The binder covered a long, largely helical surface on a peptidase from Hyphomicrobiales. At one end lay a patch of proline, methionine and phenylalanine edged by acidic residues, and at the other a stretch rich in leucine, isoleucine and valine.

Target sequence: MAQPEAPLAASPSADRPDWLPEQFWDADGKAIKGADLKAQFDELTAFKAGEESKRAAAPEKPELYELKLPEGFDLGEGFTFQPDPADPMFSFGREVAHSMGLDQAGFETLMVAPFAKMQAAQAKANAEIIKANLEALGPKAAERQKAVETWLGAKLGADAAALIASTQLLNTKPGIEVFERIHRIASGGGAPGFTQTGRDGGKAAPTEDEYAAMSPAERLVAARKSASGGR

Starting sequence of the 87-residue minibinder: MSIVERAMKAFEKQYENFQKLWEAAKKELKKLAKELGISEEESEKLIKELKGEYTRMSKDYLKRGFYFLFPDRRSKRQFDRVLSRLR

Structure prediction before any mutation:
Amino acid sequence: MAQPEAPLAASPSADRPDWLPEQFWDADGKAIKGADLKAQFDELTAFKAGEESKRAAAPEKPELYELKLPEGFDLGEGFTFQPDPADPMFSFGREVAHSMGLDQAGFETLMVAPFAKMQAAQAKANAEIIKANLEALGPKAAERQKAVETWLGAKLGADAAALIASTQLLNTKPGIEVFERIHRIASGGGAPGFTQTGRDGGKAAPTEDEYAAMSPAERLVAARKSASGGR
Amino acid sequence: MSIVERAMKAFEKQYENFQKLWEAAKKELKKLAKELGISEEESEKLIKELKGEYTRMSKDYLKRGFYFLFPDRRSKRQFDRVLSRLR
């Protein structure tokens, strides 16, 4: 309907025109709400122009979005945003931003900033996990890790040792213990003696539930084994 | 492509990266075992033990890293089901 040929107020109709949405009809006055209609048209037109402008400013390809934080964004103390460009999570964000036609500022605000906050939380959680693993390995944890890394480098070369280290297996108690067993086999130590294995603290300490179920006598036997094993 | 499909694709790509890393590390571990004279049977047991720990660590990382990308309870449950089936 492109023509306002009749004044709306001069000839009120008994019924709402078929082409007019009900929200723009004043049933009491039997007239078109022209100001409301124009306001919504202007709003939608401005929205469309804004979206077209953002799309025109948007990078042409997902890989052209820069992995940087919005200016002045605060991650908190002790955390530095260092995006790994090979991380598929950034490919995810770039593809979503591109499909939405986001400009670079939109990408930074809607994708990079929330992801950076998640990465800071993951870094904190990983540090806590590493700390717990070091505590489980005991006061010589770093010495044990370095000994395994050095030995792997000597046997396989630096590149292969670094590859194995990149799995993070040397940062967990179960993982490093397997490598220590392999080292003992290679040194001619073979499997630990059955008596020493049974008396030595080579197996993990009881869980809280296991300990709570133990009798006082069993707790004393477990404590003596731990103290006498040392290793 | 929906947000859920894109999140799943990103998650699957990271899982593939972890699998590629494991396969490369496994190759070096087999080489180590052969150089040390460890029997094939013993080396398979040691490698299986390491794979188990690596899988546990990988699933932990994937859960923490990707769970928040799934916007609703249905898609989060779908993600959990897929994650639980990975080996």

Every structure and every gain, loss or tie described here was computed, not measured. Each mutant was compared with the parent sequence, the best design up to that point, and its substitutions were carried forward only if it ranked higher.

The first mutant was E28L+E35K. In the binder's first helix, E28 lay against the target's A160 and I164, while E35 grazed its K155. With the pair introduced, predicted affinity rose, and this became the parent sequence. L28 added the target's L163 to its contacts, and K35 hydrogen-bonded to the backbone of K155. Leucine probably suited the nonpolar patch better than a carboxylate, though either substitution could have supplied the gain.

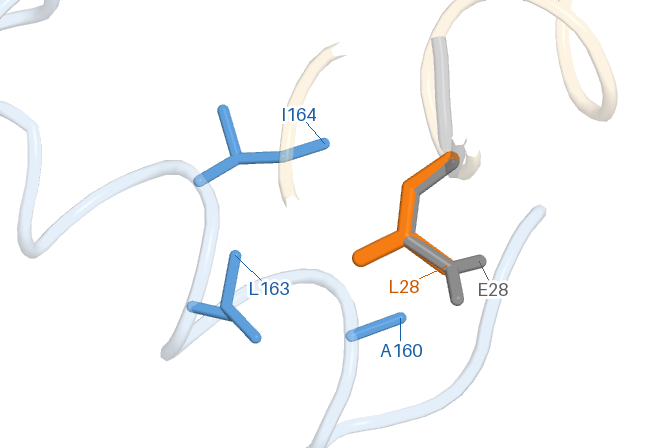
E28L, with the old side chain in gray overlaid on the new pose, the new one in orange, and target residues A160, L163 and I164 in blue. Throughout, dashed lines are the polar contacts of just the one model drawn; the text follows the consensus of the predictions, so the two can differ.

A24Y+Y54L changed an alanine touching the target's L163 and a second-helix tyrosine touching its T167. The computed verdict was a loss. Both replacements kept the same partners, so the contacts offered little explanation, although binder I3 and R64 lost contacts elsewhere.

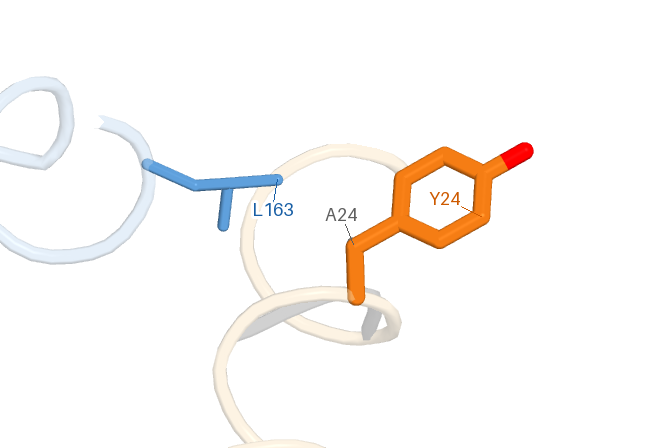
A24Y beside target L163.

In A10V+L21M, the original alanine rested on the target's P88 and F92, and the leucine on its L163 and T167. Modelled binding was reduced. V10 also reached target M89, but M21 gave up L163, and binder R6 lost its salt bridge to target E95. The altered shapes may have disturbed the seating of the first helix.

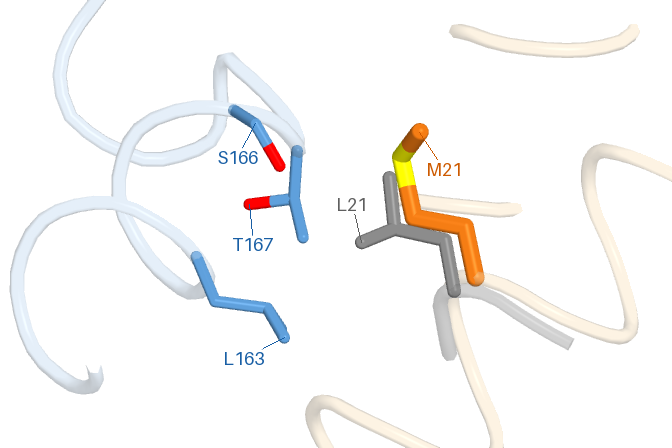
L21M with target L163, S166 and T167.

L46M+R87Y replaced a second-helix leucine lying on the target's V178 and I182, and a terminal arginine with no lasting contact. The mutant was predicted to rank below the parent sequence. M46 kept both partners and Y87 stayed free, while binder I38 moved from target I185 to I182. These small changes left the cause unclear.

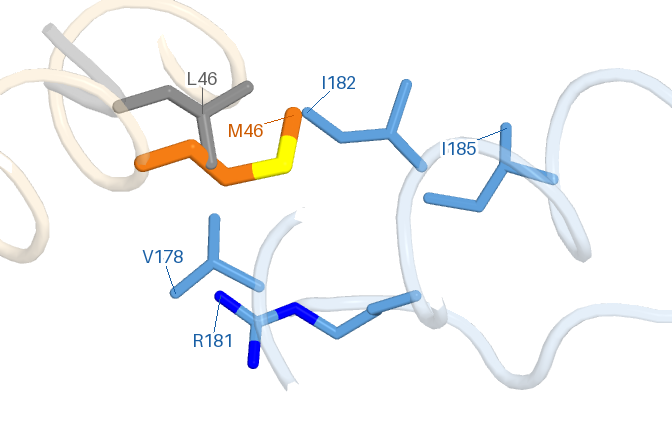
L46M among target V178, R181, I182 and I185.

A7D+E49V altered an alanine against the target's F92 and a glutamate that touched its V178 and formed a salt bridge with its R181. This variant was a weaker predicted binder than the parent sequence. The pose shifted, D7 left the surface, and V49 retained only V178. Placing a charge by an aromatic ring and removing an ion pair were both plausible costs.

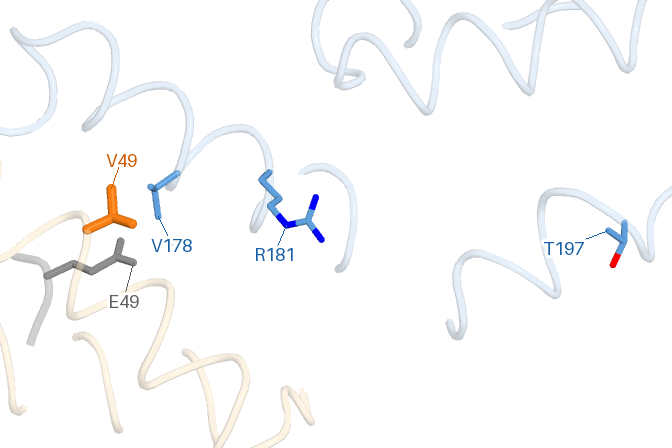
E49V with target V178, R181 and T197.

L46F+R81Y changed the leucine on the target's V178 and I182, along with a third-helix arginine off the interface. With these in place, predicted affinity held about steady. F46 spread onto target R181 and I185, while binder I38 lost I185, so the larger ring may simply have traded one contact for another.

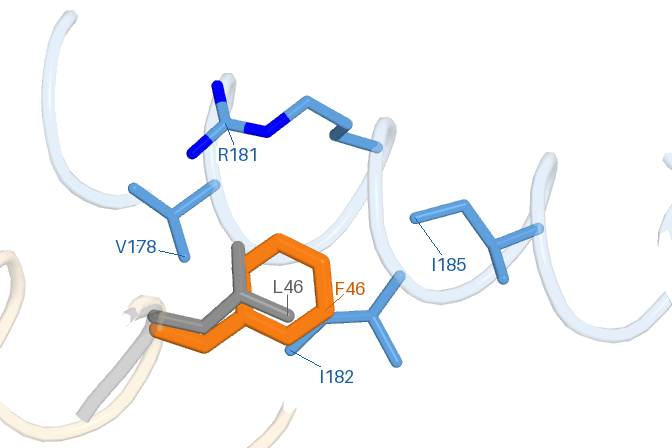
L46F among target V178, R181, I182 and I185.

In L69K+R85Q, the second-helix leucine had nestled against the target's F92 and F115, whereas the arginine had no regular partner. The prediction came out as a loss. Neither new residue held on to the target, and the binder changed pose. A charged lysine was probably a poor replacement for leucine beside aromatic rings.

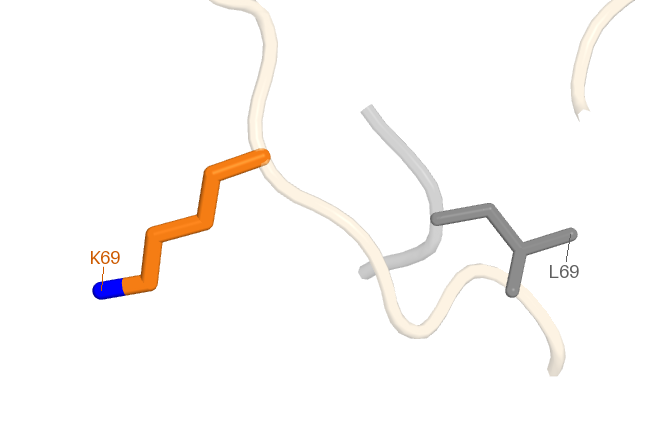
L69K, with the old binder overlaid on the new pose and no target residue near enough to draw.

K13T+F68D removed a lysine touching the target's P88 and a phenylalanine touching its M89, F115 and M118. Computed binding was essentially unchanged. Both positions lost contact and the pose shifted, but new interactions appeared, including a hydrogen bond from binder Y61 to target Q122. These may have offset the lost packing.

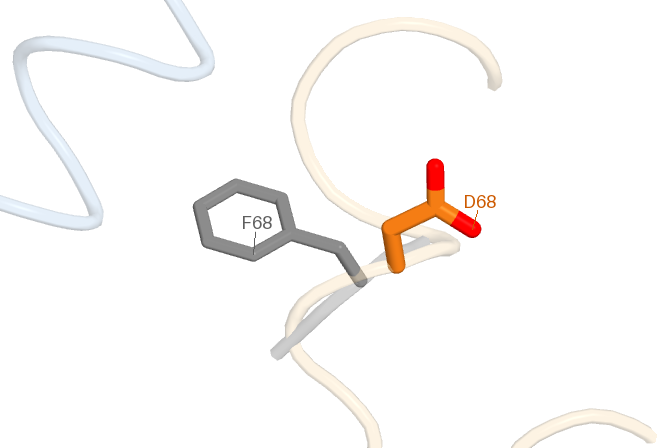
F68D, with the old binder superimposed on the new pose and no target residue within drawing range.

Q14K+E23D changed two first-helix residues, a glutamine against the target's P88 and a glutamate without a stable partner. The mutant ranked above the parent sequence in predicted binding and took its place. K14 kept P88 and formed a salt bridge with the target's D87, while D23 stayed off the interface. The new charge pair seemed the likelier cause, though it was not tested alone.

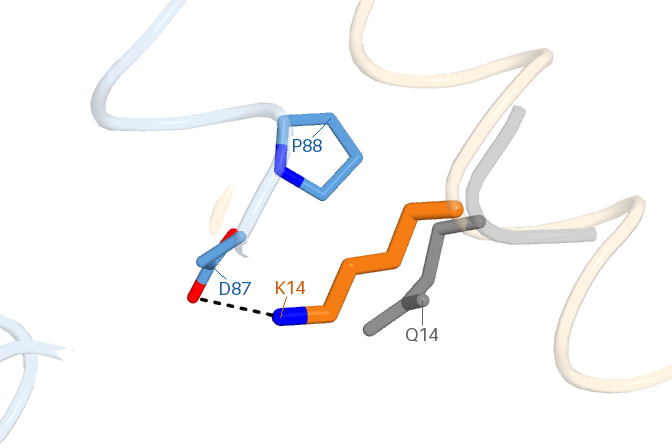
Q14K beside target D87 and P88.

A33V+F68Y combined a change at a noncontacting alanine with one at the phenylalanine now lying on the target's F115 and M118. This variant was expected to bind more weakly than the parent sequence. Y68 kept only M118, and V33 found no partner. The added hydroxyl might have fitted poorly, or valine might have crowded the binder's own fold.

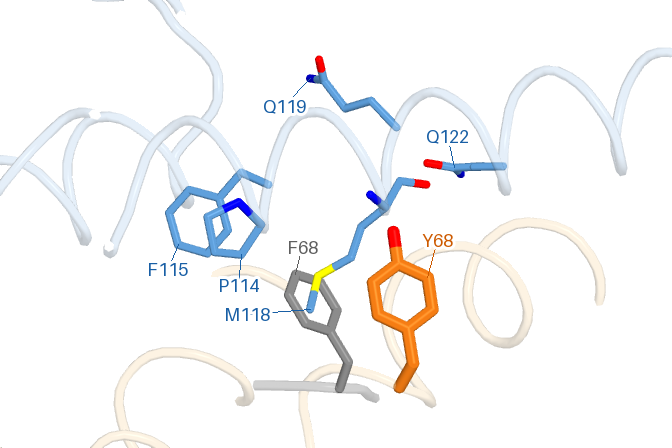
F68Y with target P114, F115, M118, Q119 and Q122.

K27P+F68Y again replaced the phenylalanine on the target's F115 and M118, together with a first-helix lysine outside the interface. With both introduced, predicted affinity fell sharply. Y68 met target M118 and A121, P27 made no lasting contact, and binder A7 and A10 came away from target F92. Proline lacks the backbone hydrogen-bond donor that a helix uses, so distortion of this helix was a likely contributor.

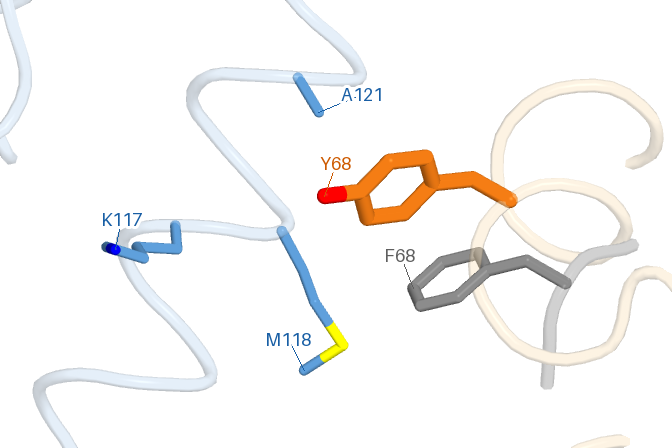
F68Y near target K117, M118 and A121, with the old binder overlaid on the new pose.

R6L+A7N replaced neighbors that both touched the target's F92, the arginine also pairing with its E95. The modelled verdict was a loss. L6 lay against target F92 and M111, N7 only brushed M89, and binder K14 lost its bridge to target D87. Lost charge pairs and a larger, polar residue at position 7 could each have hurt.

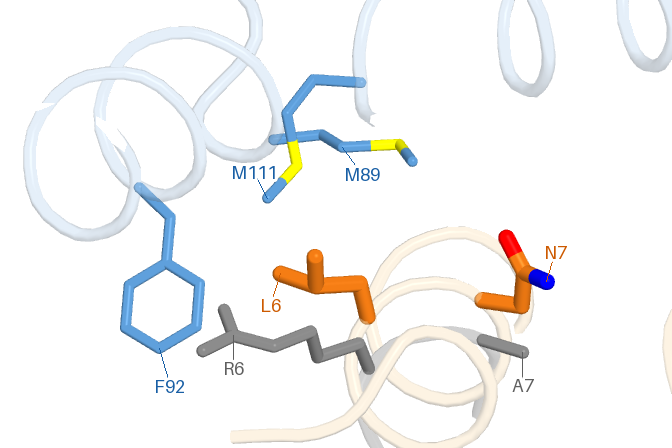
R6L+A7N with target M89, F92 and M111, the old binder superimposed on the new pose.

A10M+F68L changed the alanine on the target's P88 and F92 and the phenylalanine on its F115 and M118. Predicted binding stayed much the same. M10 added target M89, while L68 kept only M118. Position 10 apparently had room for a flexible side chain, although opposing effects could have cancelled.

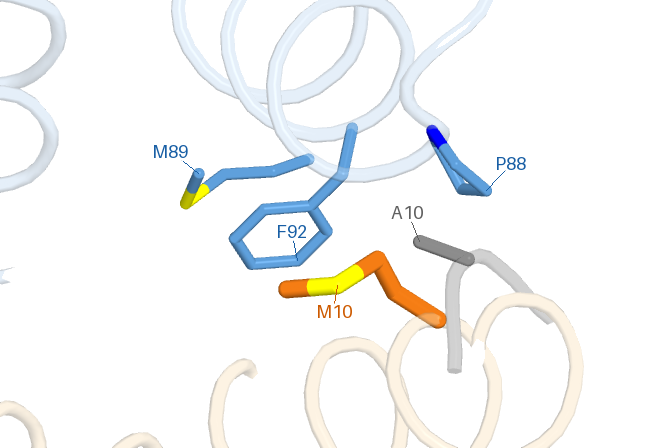
A10M with target P88, M89 and F92.

In M57I+F66Y, both in the second helix, the methionine had touched the target's Q168, L169 and T172, and the phenylalanine its M89. The mutant was predicted to rank alongside the parent sequence. I57 kept the same partners, and Y66 added hydrogen bonds to target D87 and the M89 backbone. Such bonds replace bonds to water, which may explain the lack of net benefit.

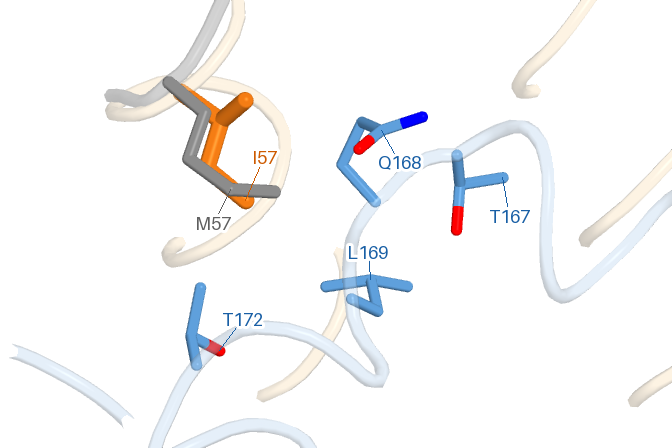
M57I with target T167, Q168, L169 and T172.

A10T+L36Y altered the alanine on the target's P88 and F92 and a leucine set against its W151, K155 and A186. This variant was a far weaker predicted binder than the parent sequence. T10 added target M89, and Y36 kept its neighbors while hydrogen-bonding to W151 and K155, but binder I3 lost target F92 and V96. Polar groups in mostly nonpolar sites may have cost more than the new bonds returned.

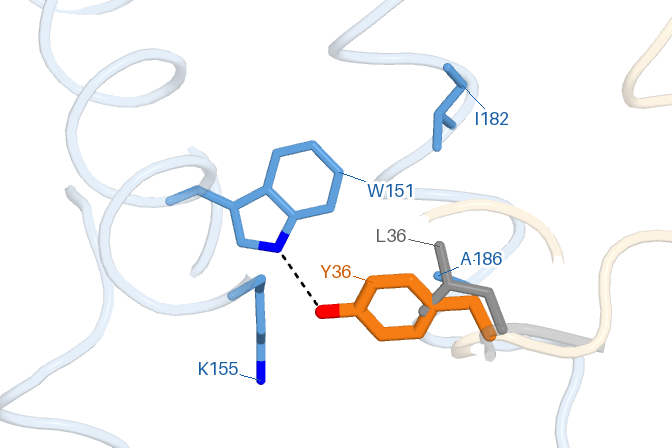
L36Y among target W151, K155, I182 and A186.

A7L+L50F enlarged the alanine facing the target's F92 and a leucine seated on its L169, V178 and F179. With this pair, computed affinity dropped steeply. L7 touched target M89 instead of F92, F50 added I182, and binder L69 also lost F92. Extra bulk at either site could have pushed closely fitted surfaces out of register.

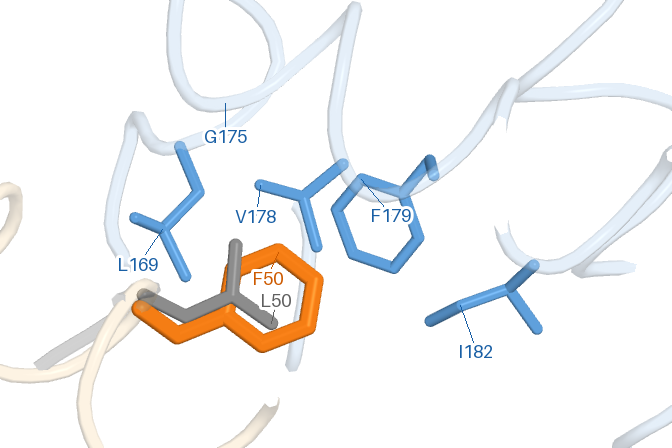
L50F with target L169, G175, V178, F179 and I182, the old binder overlaid on the new pose.

R6K+L32M changed the arginine on the target's F92 and E95 and a leucine on its W151, K155 and L156. The predicted verdict was neutral. K6 kept F92 without the salt bridge, and M32 exchanged K155 for target L152. Both substitutions conserved the side chain's character, which probably made them tolerable.

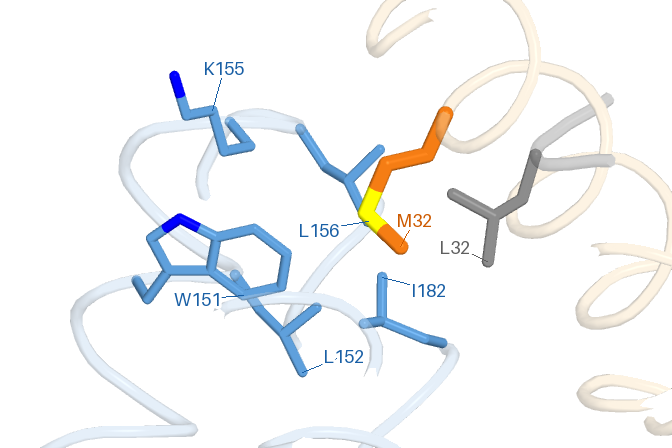
L32M with target W151, L152, K155, L156 and I182.

W22K+E42L replaced residues that only skimmed the target, at its L169 and I185 respectively. Modelled binding was about unchanged. K22 had no stable partner, while L42 settled onto I185. Contacts elsewhere were both gained and lost, perhaps in rough balance.

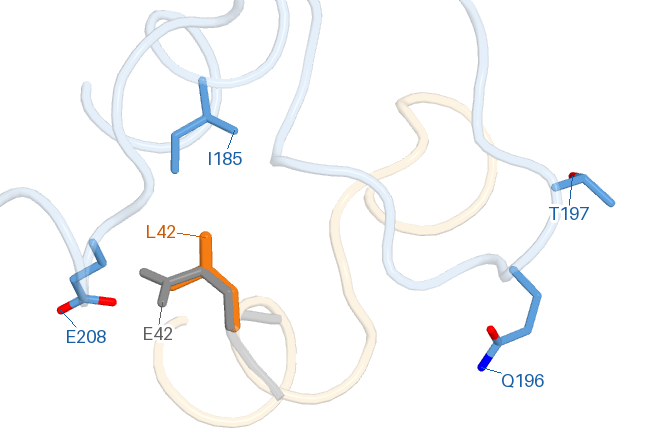
E42L with target I185, Q196, T197 and E208.

The best design overall carried Q14K+E23D+E28L+E35K. It ranked far above the start in predicted binding, and its interface was modelled with confidence.

Final sequence: MSIVERAMKAFEKKYENFQKLWDAAKKLLKKLAKKLGISEEESEKLIKELKGEYTRMSKDYLKRGFYFLFPDRRSKRQFDRVLSRLR

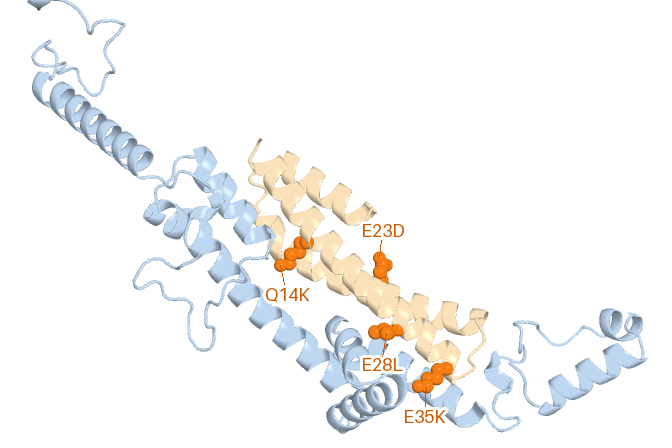
The final complex, with the target in pale blue, the binder in pale orange and side chains that differ from the start as orange spheres.

Against this target, the predictions favored nonpolar coverage of both patches, with charged side chains at their edges. On the aliphatic stretch, binder leucines 21, 28, 29, 32, 36, 46 and 50 carried much of the packing, with L28 on target A160, L163 and I164. Around them, binder K35 reached the backbone of target K155, and binder E49 paired with target R181. Near the target's F92, the favored arrangement was a small residue at binder position 7, a nonpolar one at 69, and a lysine at 14 facing target D87. Binder positions 32, 57 and 66 accepted similar side chains, and 68 even tolerated aspartate in a shifted pose.

Because substitutions always came in pairs, these preferences remained inferences. The predictions argued against larger or polar residues at binder position 7, charge at 69, loss of the acid at 49, aromatic bulk at 36 or 50, and proline within the first helix. Extra contacts or hydrogen bonds were not enough in themselves to raise predicted affinity.